User: How does a binder grip a patch of methionines and alanines bordered by acidic side chains and exposed backbone? The target is a YCII-related domain-containing protein from Micrococcaceae.

Target sequence: MTAGDDPFGTTRQGRPVKKFMVLYTSPKPAEEALAEASPEAAEAGMKMWMDWAAKAGDGIVDLGTPLGGTKVLDGSSIADAEATLGGYSIIQADDLDAAVALMKGHPHFMSGEGATIQIHETLDIPGM

Starting 66-residue minibinder: MTLKEEFFAAADELEGKASSDGLKEGINAARGRVRRSKDPDEVRSFISLVERFLVILRAVTARAAQ

Model: It has to cover nonpolar surface while satisfying the polar groups it hides from water. All structures and outcomes here are computed, not measured, and may be mistaken.

User: Each trial makes one binder swap in the incumbent, the best design so far. What about G to K at position 26, where helix 2 grazes target M50 and D51?

Model: Predicted binding is far weaker. The lysine meets target K47 and M50 and forms a salt bridge with D51, but binder R33 loses target A54 and G57. There may be too little room for a long side chain.

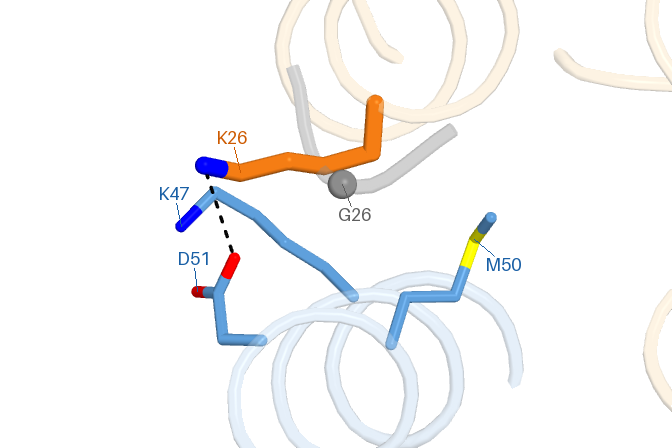
G to K at position 26, with the old residue gray, the new orange, and target K47, M50 and D51 blue. Only one of the repeated predictions is pictured each time, with dashes for its possible hydrogen bonds; the text follows the consensus of the predictions, so the two can differ.

User: Binder F46, in helix 3, rests against target A53 and A54. What does F to R at position 46 do?

Model: Predicted binding is essentially unchanged, so F46 stays. Arginine hydrogen-bonds to the backbone of target A53 and G57, perhaps offsetting the lost packing.

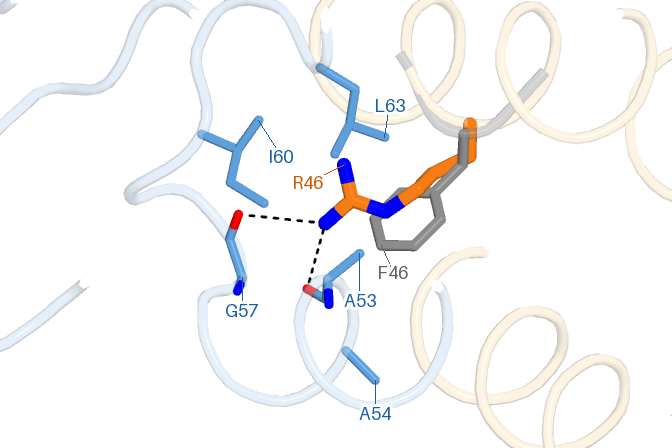
F to R at position 46, with target A53, A54 and G57.

User: And L to H at position 23, where helix 2 lies against target E43 and M46?

Model: It underperforms badly in silico. No reliable bound arrangement emerges, so there are no new contacts to interpret. A polar ring may be a poor substitute for leucine's nonpolar surface.

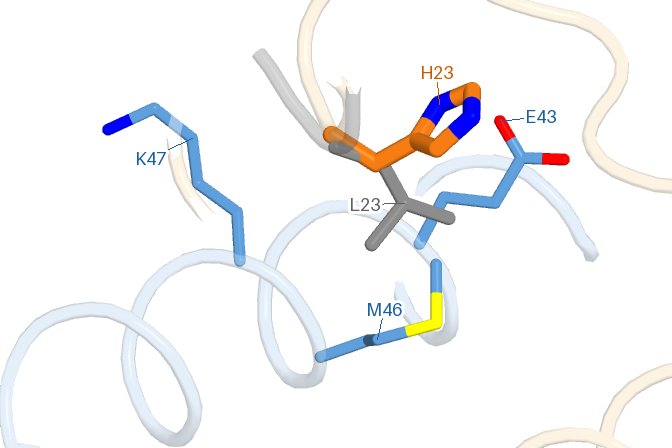
L to H at position 23, with target E43, M46 and K47.

User: What about F to I at position 46, replacing the ring beside target A53 and A54?

Model: The swap is predicted to impair binding. Isoleucine finds no lasting contact, and binder I27 and R33 lose their packing too. Since arginine is tolerated, reach probably matters more here than hydrophobicity alone.

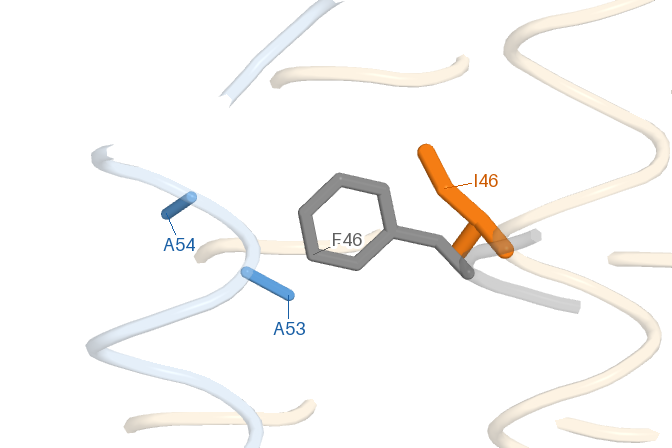
F to I at position 46, with target A53 and A54.

User: In helix 3, binder L49 touches target M50 and L63. How does L to M at position 49 fare?

Model: It outperforms the start in silico and becomes the incumbent. Methionine keeps both contacts and adds target A53. Its longer, flexible chain plausibly fits this nonpolar surface more closely.

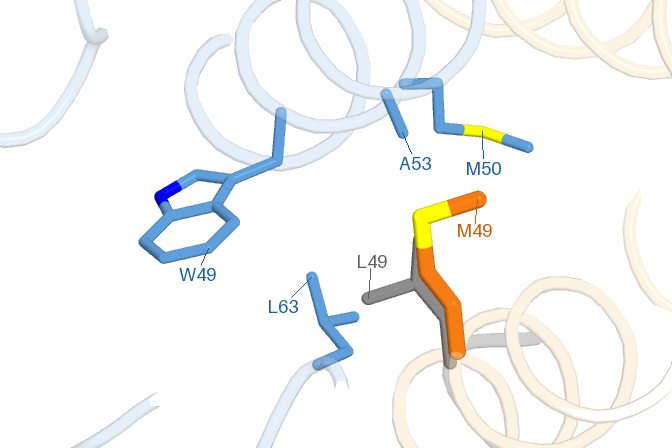
L to M at position 49, with target M50, A53 and L63.

User: What about A to R at position 18, a loop residue that only brushes target E43?

Model: Predicted binding is much weaker. Arginine forms a salt bridge with target E43, but binder S19 loses its hydrogen bonds to that glutamate, and binder L57 its packing there. The new pairing seems to displace more useful ones.

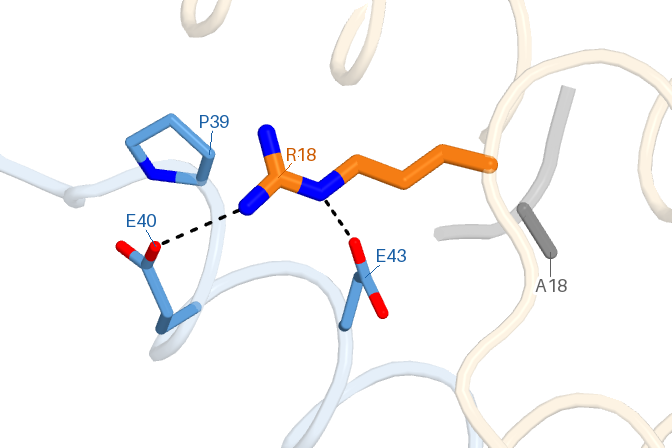
A to R at position 18, with target P39, E40 and E43.

User: Binder F53, in helix 3, sits against target M46, W49 and M50. What follows from F to I at position 53?

Model: This is predicted to impair binding severely. The binder cannot be placed with confidence, which suggests, without showing how, that the large ring anchors the interface.

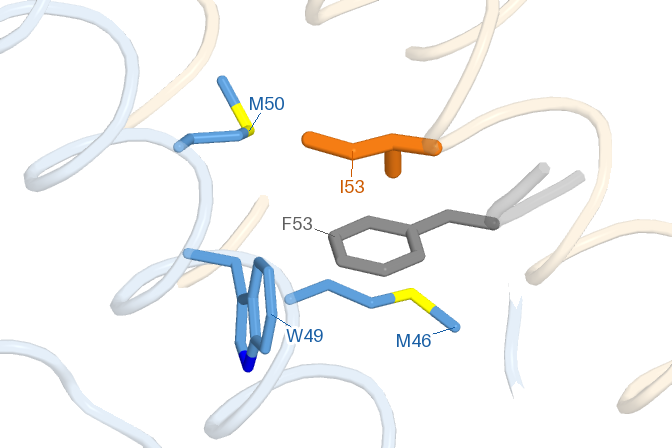
F to I at position 53, with target M46, W49 and M50.

User: And T to L at position 61, where helix 3 skims target P39?

Model: It ties with the incumbent in silico and is not kept. Leucine settles against target P39 and binder V60 gains target S38, while binder L57 loses target E43. These changes may cancel.

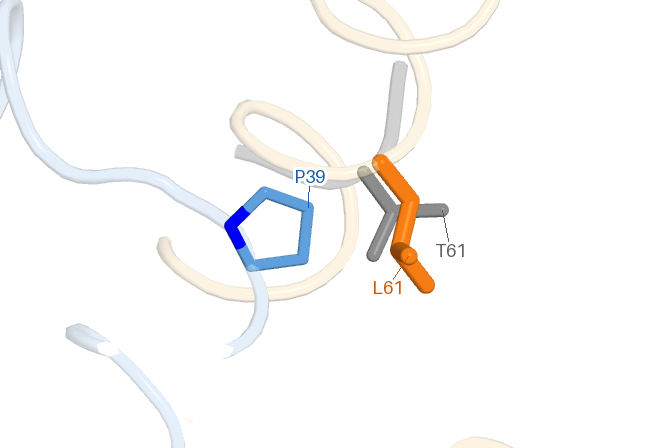
T to L at position 61, with target P39.

User: Binder M49 contacts target M50, A53 and L63. What does M to V at position 49 do?

Model: Predicted binding is weaker. Valine retains only target L63, and binder R33 loses target A54. Across valine, leucine and methionine, longer chains touch more of this patch, so reach is the likely explanation.

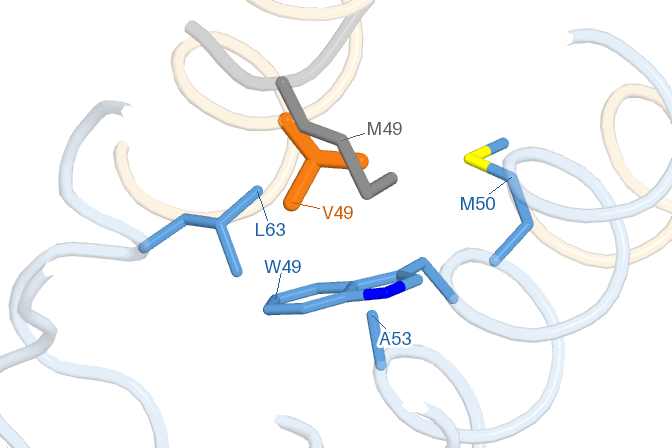
M to V at position 49, with target M50, A53 and L63.

User: Late in helix 3, binder R63 lies on target A35 and hydrogen-bonds to the backbone of L34, A35 and A37. What about R to E at position 63?

Model: The variant underperforms in silico. Glutamate makes only glancing contact with target A35. It cannot donate hydrogen bonds to backbone carbonyls, which probably explains the loss.

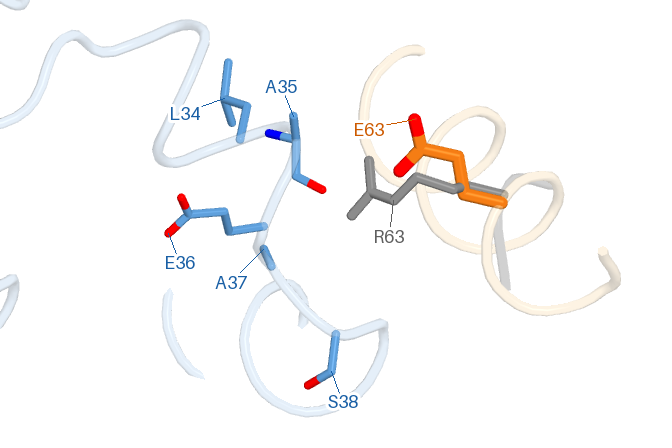
R to E at position 63, with target L34, A35 and A37.

User: And R to Y at position 63, starting from those same backbone contacts?

Model: It is also predicted to impair binding. Tyrosine scarcely reaches target A35. Its single hydroxyl apparently cannot replace arginine's spread of donors.

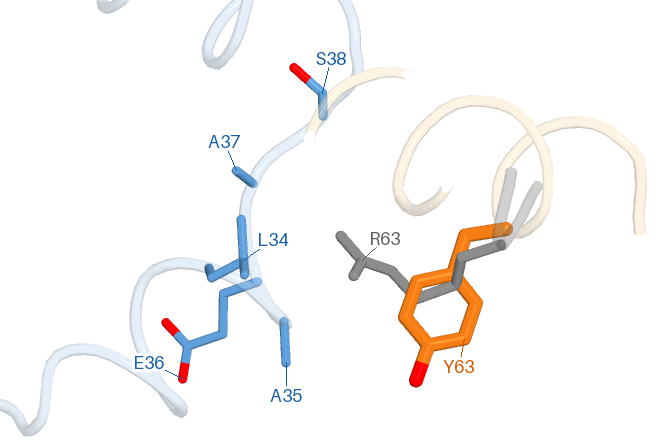
R to Y at position 63, with target L34, A35 and A37.

User: Binder I56, in helix 3, meets target L34 and M46. How does I to F at position 56 compare?

Model: Predicted binding is stronger, and F56 joins M49 in the incumbent. The ring keeps both contacts and adds target A42, likely filling nonpolar space that isoleucine leaves open.

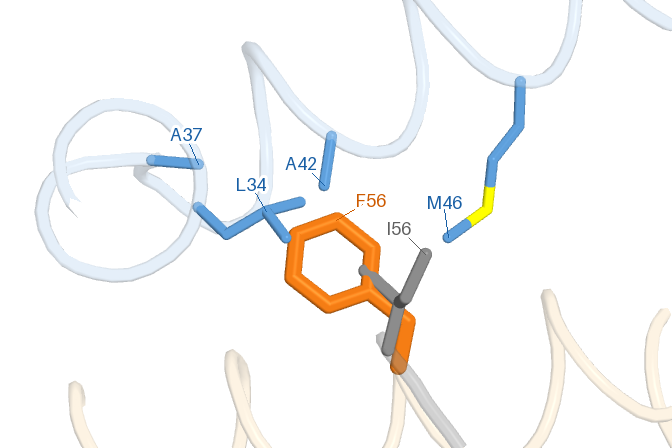
I to F at position 56, with target L34, A42 and M46.

User: What about A to I at position 64, where the end of helix 3 rests on target P39?

Model: It underperforms the incumbent in silico. Isoleucine still touches target P39, but binder E25 loses its salt bridge to target K47, and binder F53 and L57 lose target W49 and E43, respectively. The added bulk may shift the binder.

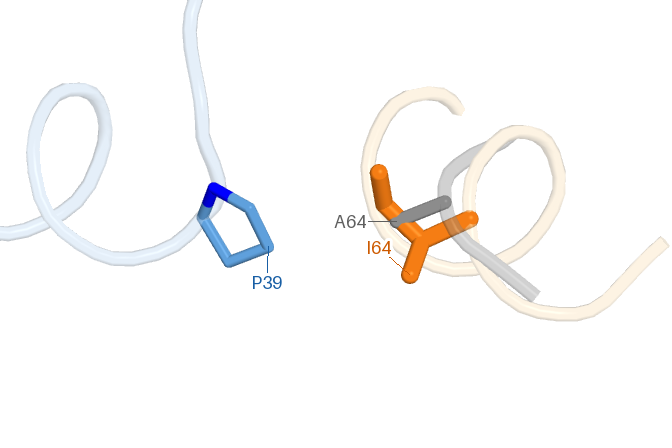
A to I at position 64, with target P39.

User: Early in helix 3, binder E42 contacts target G57 and D58, hydrogen-bonding to the latter's backbone. What does E to T at position 42 do?

Model: It is predicted to improve binding and is carried forward. Threonine touches target D58 and hydrogen-bonds to the backbone of target I60. Binder S37 gains a hydrogen bond to target D58, and binder R33 to the backbone of target A54 and K55, though binder F46 and F53 shed some packing. A short, neutral residue may ease repulsion near the aspartate.

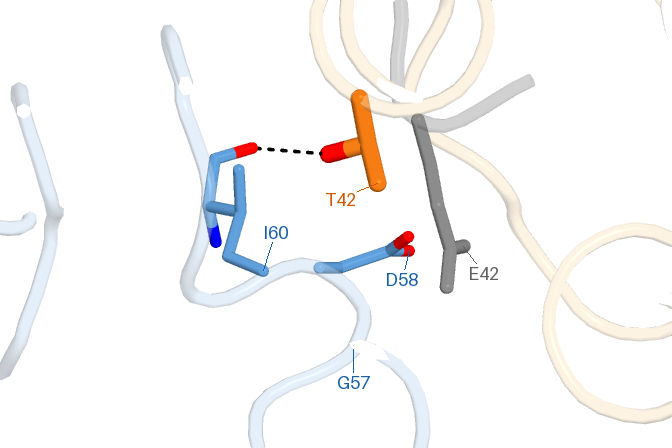
E to T at position 42, with target G57, D58 and I60.

User: And L to K at position 23, replacing the leucine against target E43 and M46?

Model: Predicted binding is far weaker. Lysine keeps both contacts and adds a salt bridge to target E43, but the backbone of binder S19 and S20 releases that glutamate, and binder E25 loses target K47. As with histidine, a polar group seems unsuitable here, possibly because it disturbs the neighbouring loop.

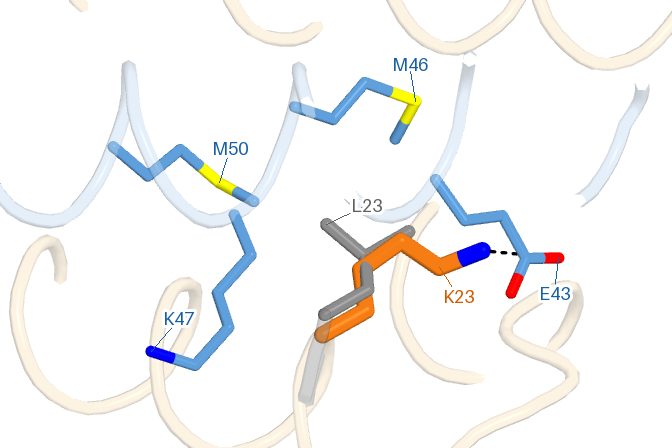
L to K at position 23, with target E43, M46 and K47.

User: In helix 3, binder S45 touches target D62 and hydrogen-bonds to the backbone of target L63. What about S to P at position 45?

Model: Predicted binding is about the same, so serine stays. Proline sits against target I60, and binder F46 gains packing. Binder T42 gains a hydrogen bond to target D58 as binder S37 and K38 lose theirs, apparently an even trade.

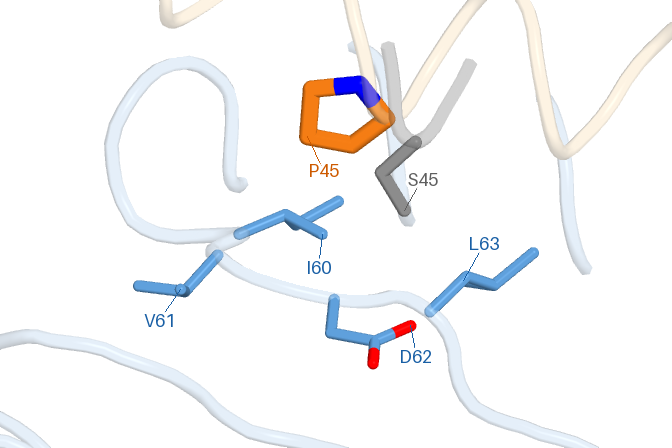
S to P at position 45, with target I60, D62 and L63.

User: Which design comes out on top?

Model: The one combining L to M at position 49, I to F at position 56 and E to T at position 42. It far outperforms the start in silico, with a confidently modelled interface.

Its sequence: MTLKEEFFAAADELEGKASSDGLKEGINAARGRVRRSKDPDTVRSFISMVERFLVFLRAVTARAAQ

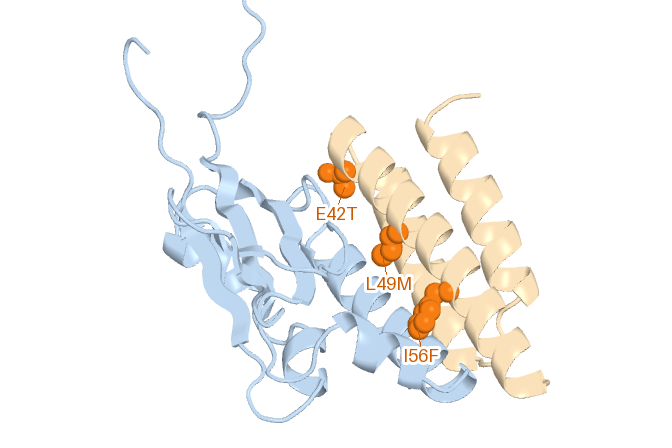
The final complex, with the target pale blue, the binder pale orange and side chains that differ from the start as orange spheres.

User: What does this target want from a binder?

Model: The predictions favor a nonpolar centre over target M46 and M50, supplied by binder L23, a flexible M49 and aromatic F53 and F56. Binder position 46 seems to need reach, from phenylalanine or arginine.

Around that centre, they favor well-placed hydrogen-bond donors: binder S19 and S20 holding target E43, binder R63 on the backbone around target A35, and a small, neutral binder T42 beside target D58. Binder positions 45 and 61 tolerate the swaps tried.

They disfavor shorter, branched side chains at binder positions 46, 49 and 53, added bulk at 26 and 64, polar residues at 23, and new salt bridges that cost the loop its hold on target E43.